The starting design is an 82-residue helical minibinder set against a gamma carbonic anhydrase family protein from Chloroflexota. All structures and outcomes here are computed, and none has been confirmed by experiment.

Target sequence: MIRSLKGSTPIVHSSAYVSEAAYLIGEVEIGENSSIWPGAVLRGDTGKIVVGKNTNIQDNSVVHADNGAHIGDGVTLGHGVVCHARSVGANSLLGNGCTVNDGAEIGEGSIIASGAVVLEEVKIPPGSLVVGIPAKVLGPTTARHREMIQSTGEHYVQRGREYKAEGLE

Starting binder sequence: QYEPSIDEEAPLLVALHQFLEEVLPPEDLEYYESAIQNPNFTEENQEELYQWLEDNGYFDEFLERIKGDPELMATFFALFRQ

This is the structural model for those sequences.
């Protein structure tokens, strides 16, 4: 479901997959080969939401931030993520059920573990493995982590193409 | 599992951090926490920090504490004792 608000209509790249059960509202841009899965909500009413290329926003996740949001290239938002981040750097993974509170900035190549809660305005450095409530940096992301993120992203690019081919948008 | 998933690795690292909060002298804990939160902290730096924990017997003591948890044990060996 793609809906206009006050003259702003979401702009979705022709190669992107957007589920018919997702809600995109207002000032939203979805980049090349990105995928937005069932139950996801991107609400661009208090600032522009930009989603880069090769990014997947999985089932029941929410993106909404008071001053807009920039989600980079090759990012994974897992299932049921609550994302109020100001920015999520390229090639990061937000694990299932995590919460990133308003104004937080996630540095590129970072992992927010499942169920973690990143507090408001927290700035996570690039390449950070972040865990817990409240979330803490427990170490750098490794080559193995970066490979897992890349593999997940490639999987969802391919999966989005399959769902488009089946007419599930 | 040959390589632990992020969901397997995270509980181990939380358990390790909690253990170190209990057993490290305050000065060493401050050093450890400052190091892992440093934006310039590299994989090589992390390997050096883990070697320091190993050399001072902390991994052996930690292993004793997680001995009753087969998932943490498997993850520990996959990450630190291949």
């Amino acid at each position: 479901m793609i809906r206009s608000l006050k003259g702003s209509t979401p702009i979705v790249h022709s190669s992107a997959y957007v589920s018919e059960a997702a809600y995109l509202i207002g000032e939203v841009e979805i980049g090349e080969n990105s995928s937005i899965w069932p139950g996801a909500v991107l609400r661009g009413d208090t600032g522009k939401i930009v989603v880069g290329k090769n990014t997947n926003i999985q089932d029941n996740s929410v993106v909404h931030a008071d001053n807009g949001a920039h989600i980079g290239d090759g990012v994974t938002l897992g299932h049921g993520v609550v994302c109020h981040a100001r920015s999520v750097g390229a090639n990061s993974l937000l694990g299932n059920g995590c919460t990133v509170n308003d104004g937080a900035e996630i540095g590129e190549g970072s992992i927010i573990a499942s169920g973690a809660v990143v507090l408001e305005e927290v700035k996570i450095p690039p390449g950070s493995l972040v865990v817990g409530i409240p979330a803490k940096v427990l170490g750098p992301t490794t080559a193995r982590h970066r490979e897992m993120i890349q593999s997940t992203g490639e999987h969802y690019v391919q999966r989005g193409r399959e769902y488009k081919a089946e007419g599930l948008e | 599992q040959y390589e632990p998933s992020i969901d397997e690795e995270a509980p181990l690292l939380v358990a390790l951090h909690q253990f170190l909060e209990e057993v490290l002298p305050p000065e060493d804990l401050e050093y450890y926490e400052s190091a892992i939160q440093n934006p310039n902290f590299t994989e090589e730096n992390q390997e050096e920090l883990y070697q320091w924990l190993e050399d001072n017997g902390y991994f052996d003591e930690f292993l004793e504490r997680i001995k009753g948890d087969p998932e943490l044990m498997a993850t520990f060996f996959a990450l630190f004792r291949q």

The binder's first helix lies across the target's strands and loops, with I6 against target I111 and M148, A10 against V131, V14 against V131 and L138, and H17 against L138. Binder D7 hydrogen bonds to target S114, while E9 forms a salt bridge with R144 and a hydrogen bond with H145. Just ahead of this helix, binder E3 and the backbone of P4 also meet R144. Farther along, binder I36 touches target L138, F41 and Q46 rest on P140, and E43 reaches T142, A143 and R146.

## Variant 1: E9W and Q37M

Computed against the starting design, E9W with Q37M is negative for binding. Tryptophan cannot reproduce the salt bridge from binder E9 to target R144, whereas Q37 only grazes target P125 and V137. That makes E9W the likelier cause, but the substitutions are not separated and the variant has no reliable placement on the target.

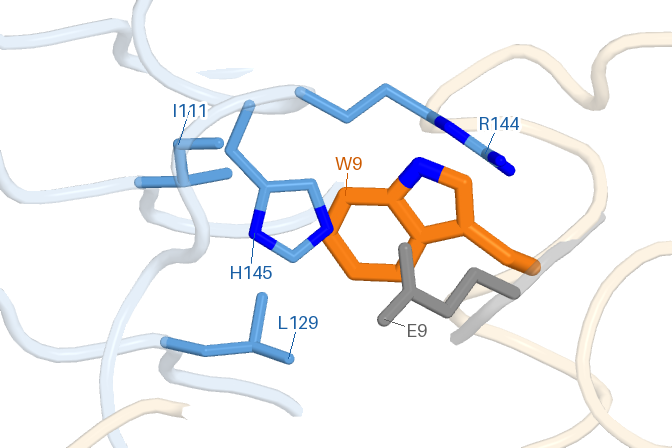
E9W near target I111, L129, R144 and H145, with the old side chain in gray, the new one in orange and target residues in blue. These views use one predicted model apiece and draw its polar contacts as dashes; some don't hold up in repeat predictions, and the text doesn't count them.

## Variant 2: E43Y

The change is E43Y, and the predicted hold on the target is looser. In the third helix, binder E43 leans on target T142, hydrogen bonds to the A143 backbone and pairs with R146. A neutral ring probably cannot replace the carboxylate there, though the new pose is too uncertain to confirm this.

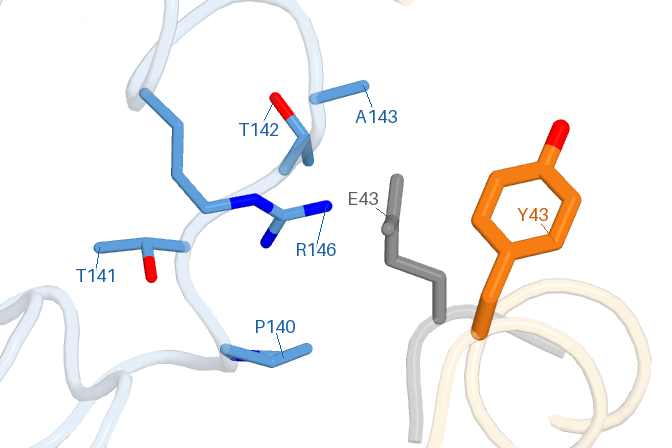
E43Y laid onto the earlier design's pose, with target P140, T141, T142, A143 and R146.

## Variant 3: E61K

E61K seems to enhance predicted affinity and replaces the starting design as the baseline. Neither glutamate nor lysine at this position in the fourth helix makes lasting contact with the target, so the contacts do not explain the gain.

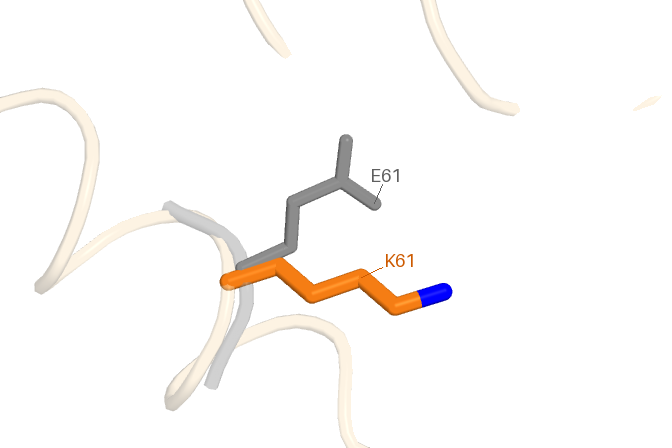
E61K, with no target residue close enough to be drawn.

## Variant 4: V14L

Given V14L, binding is expected to improve, and the substitution is kept. In the baseline, binder V14 steadily touches only target V131, while leucine reaches both V131 and L138. Its extra carbon plausibly lets the first helix cover this hydrophobic patch more fully.

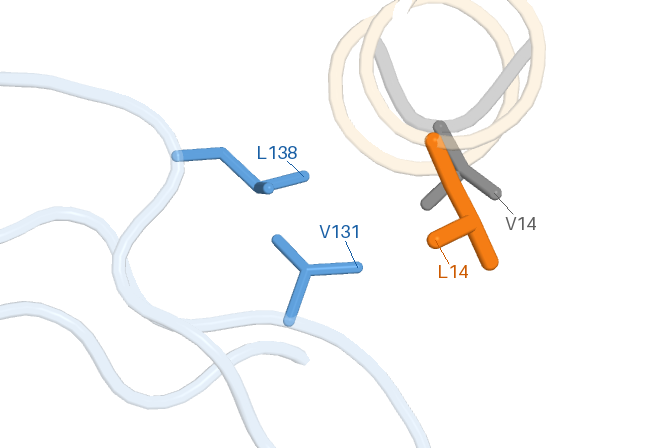
V14L beside target V131 and L138.

## Variant 5: P4Q

The predicted affinity with P4Q trails far behind that of the baseline. Binder P4, in the loop before the first helix, makes a backbone hydrogen bond to target R144. Glutamine keeps no regular contact, and neighboring E3 also leaves R144. Proline's rigidity may be what holds this loop in position.

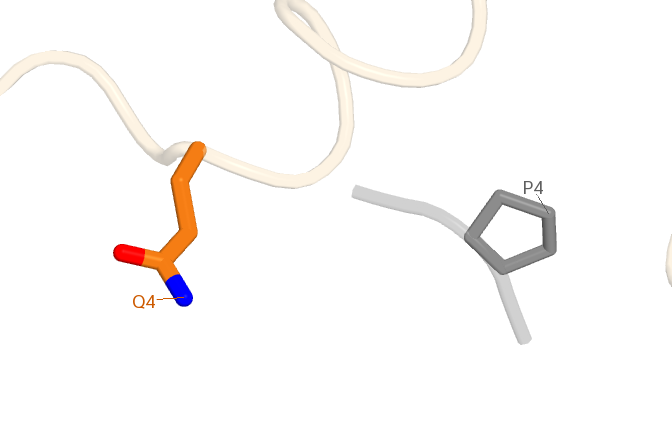
P4Q with the old binder laid onto the new pose and no target residue near enough to draw.

## Variant 6: Q18N and N45D

Computed against the baseline, Q18N with N45D is positive for binding, and both carry forward. One shortens an amide side chain in the first helix, and the other adds a negative charge to the third. Neither position consistently touches the target before or after, leaving the gain unexplained and the credit unassigned.

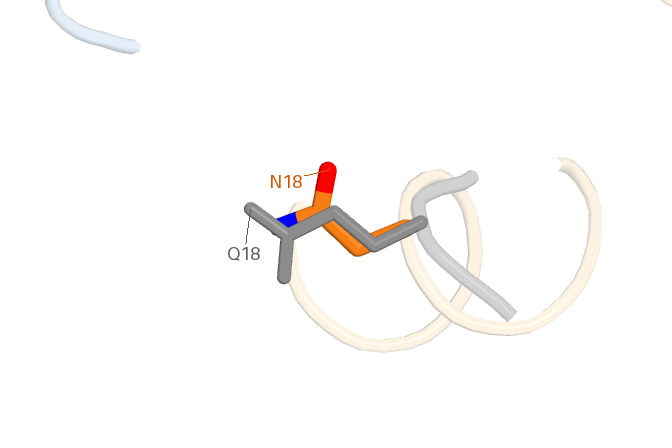
Q18N, with no target residue within drawing range.

## Variant 7: A10I

With A10I, the modelled hold on the target is much looser. Binder A10 sits against target V131. Isoleucine adds contacts with A113 and L129, but binder L14, one helical turn away, loses V131. The larger side chain may prop the helix away from the surface, so touching more residues need not mean a better fit.

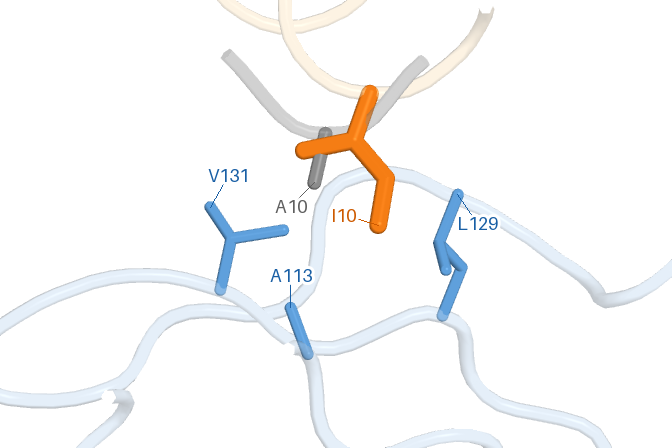
A10I among target A113, L129 and V131.

## Variant 8: Q46W and T75V

Together, Q46W and T75V appear to enhance predicted affinity, and both join the baseline. Where binder Q46 meets only target P140, tryptophan spreads along V137, L138, G139 and P140. Position 75, in the fifth helix, has no stable contact either way. The broad ring is thus the likelier contributor, although no variant isolates it.

The rest of the interface shifts as well. Binder I6 gains target A113, L13 gains L129 and H17 gains K136. Meanwhile, binder E3 loses a salt bridge with target R144, L14 leaves V131 and I36 leaves L138.

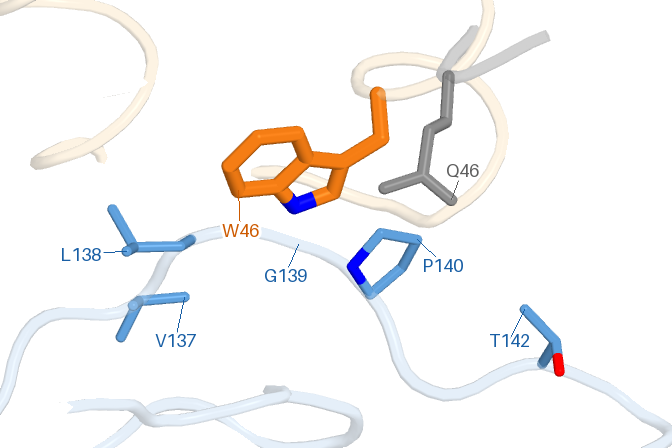
Q46W alongside target V137, L138, G139, P140 and T142.

## Variant 9: P39F

Given P39F, expected binding is greatly diminished. Binder P39 lies in the loop between the second and third helices and only brushes target P125. The variant cannot be placed with confidence. Proline may help shape the loop, or phenylalanine may be too bulky, but so light a contact does not itself explain the loss.

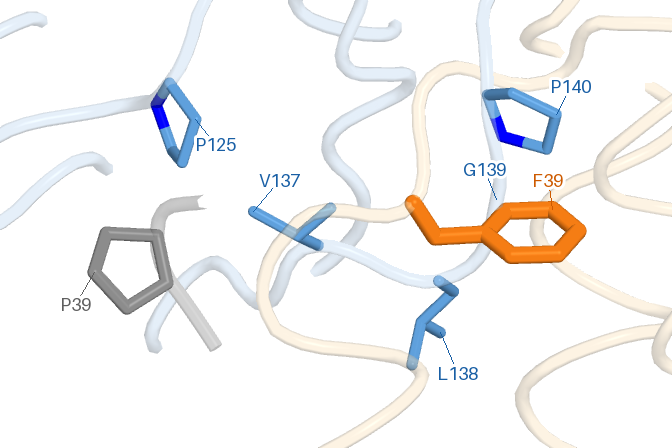
P39F laid onto the earlier design's pose, with target P125 and V137 through P140.

## Variant 10: I6F

The computed affinity conferred by I6F falls far short of the baseline's. Binder I6 nestles against target I111, A113 and H145. Phenylalanine keeps I111, reaches L93 and G95, and makes a backbone hydrogen bond with H145. Binder Y2 and E9 gain packing against target H155 and H145, respectively, but E3 and P4 both lose R144. Accommodating the ring apparently displaces the binder's opening loop.

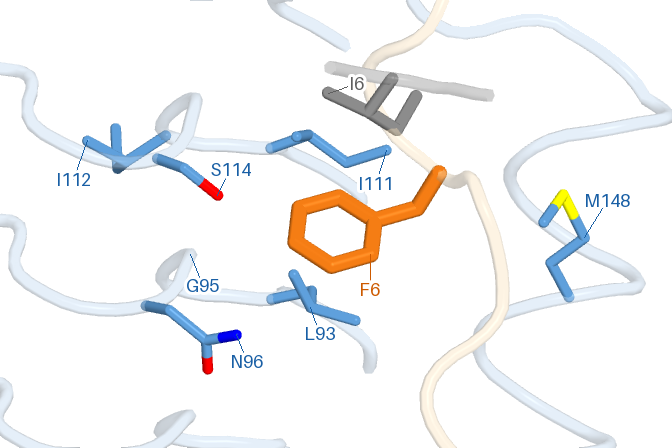
I6F with target L93, G95, N96, I111, I112, S114 and M148.

## Variant 11: I6V and E9K

Computed against the baseline, I6V with E9K is strongly negative for binding. No dependable pose emerges. Valine offers less hydrophobic surface to target I111, A113 and H145, while lysine puts a positive charge where binder E9 pairs with target R144. Repulsion is a reasonable suspect, but either substitution could contribute.

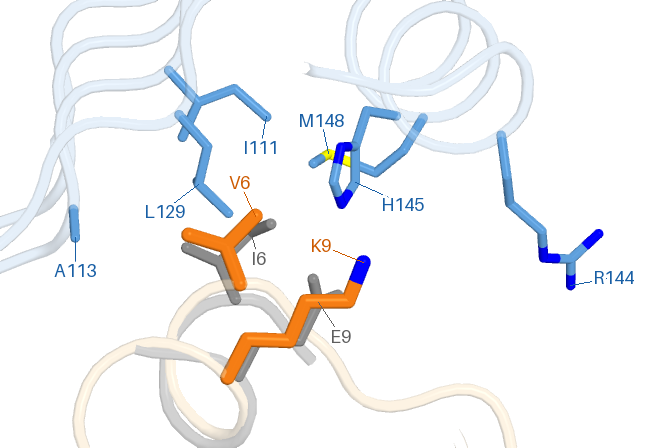
I6V and E9K with target I111, A113, L129, R144, H145 and M148.

## Variant 12: L14H and H17Y

The changes are L14H and H17Y, and the predicted hold is much looser. Both first-helix positions keep their partners: target L138 for position 14, and K136 and L138 for position 17. The contacts therefore do not explain the drop. Polar histidine may suit L138 poorly, or tyrosine may crowd the strand.

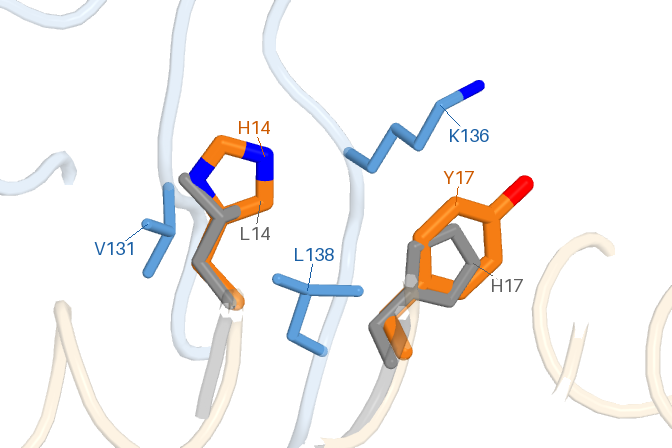
L14H and H17Y beside target V131, K136 and L138.

## Variant 13: P4E

P4E seems to diminish predicted affinity. Although glutamate could in principle pair with target R144, it finds no lasting partner, and the backbone hydrogen bond disappears. Binder E3 also loses R144, while Y2 picks up target L93. As with glutamine, the loop appears to rearrange without its proline.

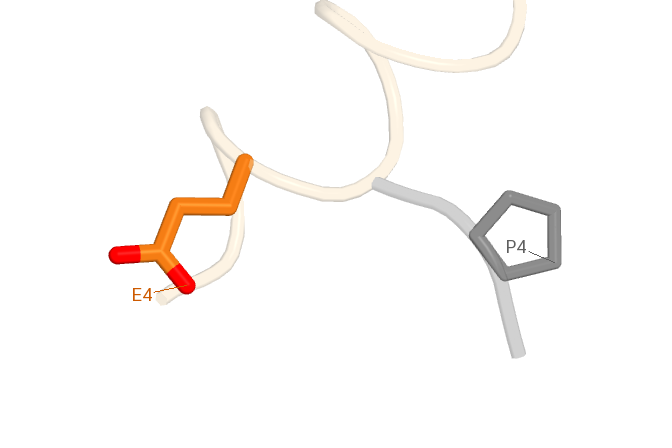
P4E with the old binder laid onto the new pose and no target residue close enough to show.

## Variant 14: D7L

Given D7L, binding is expected to be sharply diminished. Binder D7, early in the first helix, hydrogen bonds to target S114, which leucine merely skims. A hydrocarbon side chain cannot accept that bond, which probably accounts for the loss.

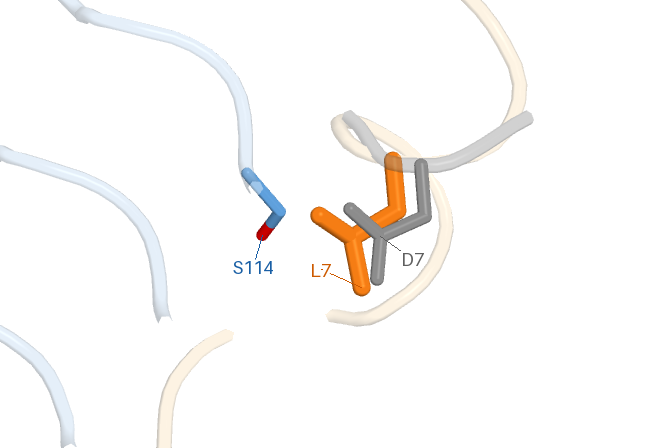
D7L next to target S114.

## Variant 15: P4D

The modelled affinity with P4D trails that of the baseline. Aspartate makes no persistent contact, and target R144 again loses both the backbone bond and binder E3, while binder Y2 settles against target M148 and T152. All three replacements break the same contacts, suggesting that the loop needs proline's shape.

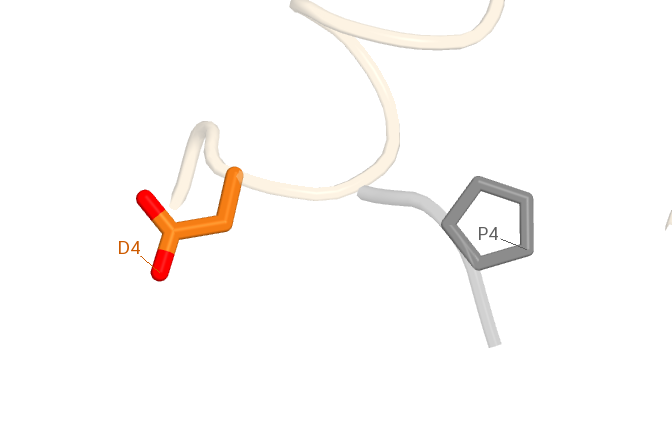
P4D with the old binder laid onto the new pose and no target residue in drawing range.

## Variant 16: E3D and E9L

Computed against the baseline, E3D with E9L is strongly negative for binding. Both positions face target R144. Aspartate shortens the binder's reach at position 3, and leucine can make neither of E9's polar bonds to R144 and H145. The pose is unresolved, and losing E9 is again a plausible but unisolated cause.

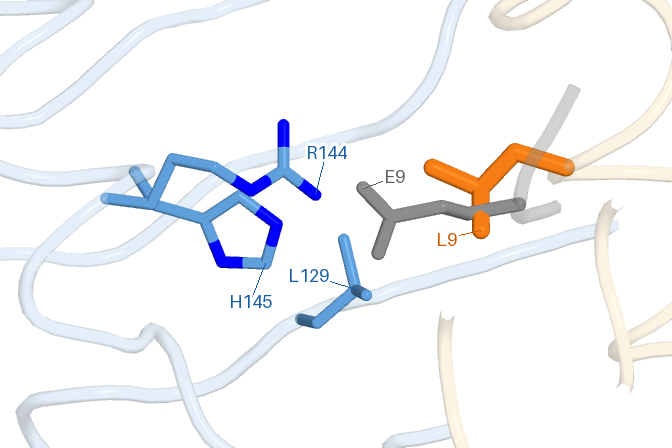
E9L laid onto the earlier design's pose, with target L129, R144 and H145.

## Variant 17: A10M

With A10M, the predicted hold on the target is much looser. Like isoleucine, methionine extends beyond target V131 to A113 and L129, and this time binder I6 loses A113. Since a flexible side chain and a branched one both fare badly, size is the likely problem.

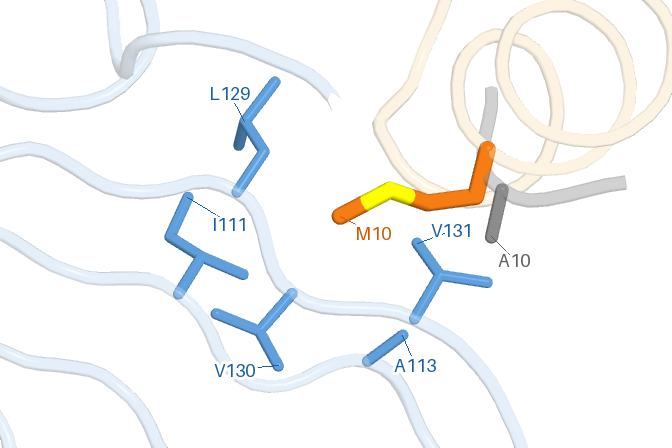
A10M among target I111, A113, L129, V130 and V131.

## The resulting design

The best design is variant 8, which carries V14L, Q18N, N45D, Q46W, E61K and T75V. It is predicted to bind far better than the starting design, and its interface is modelled with confidence.

Final binder sequence: QYEPSIDEEAPLLLALHNFLEEVLPPEDLEYYESAIQNPNFTEEDWEELYQWLEDNGYFDKFLERIKGDPELMAVFFALFRQ

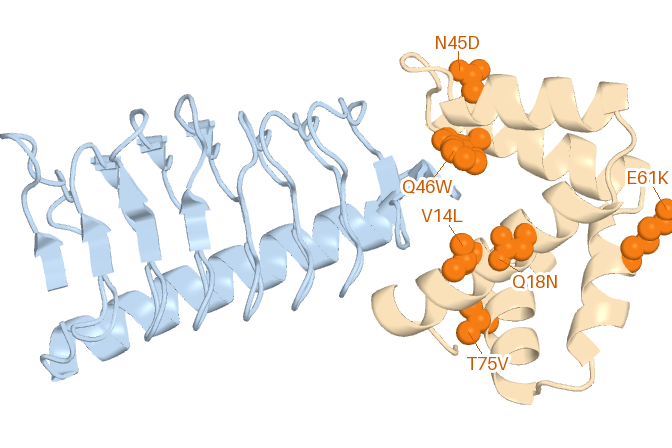
The whole final complex, with the target in pale blue, the binder in pale orange and side chains that differ from the start as orange spheres.

The predictions favor a first helix whose hydrophobic face closely matches the target in size. That means isoleucine at binder position 6 against target I111, A113 and H145, a small alanine at 10 against V131, and leucines at 13 and 14 covering L129 and L138, with H17 beside K136 and L138. On the third helix, a broad aromatic at 46 appears to suit target V137 through P140, with binder Y50 also resting on P140.

Around this core, the predictions favor proline at binder position 4 for the backbone bond to target R144, a hydrogen-bonding aspartate at 7 for S114, and glutamates at 9 and 43 for R144 and R146. The evidence for binder E9, H17 and W46 comes from paired substitutions, and L13 and Y50 are never varied. The predictions argue against adding bulk at 6 or 10, stripping the acidic groups from 7, 9 or 43, combining L14H with H17Y, and replacing the loop prolines, even P39, which scarcely meets the target.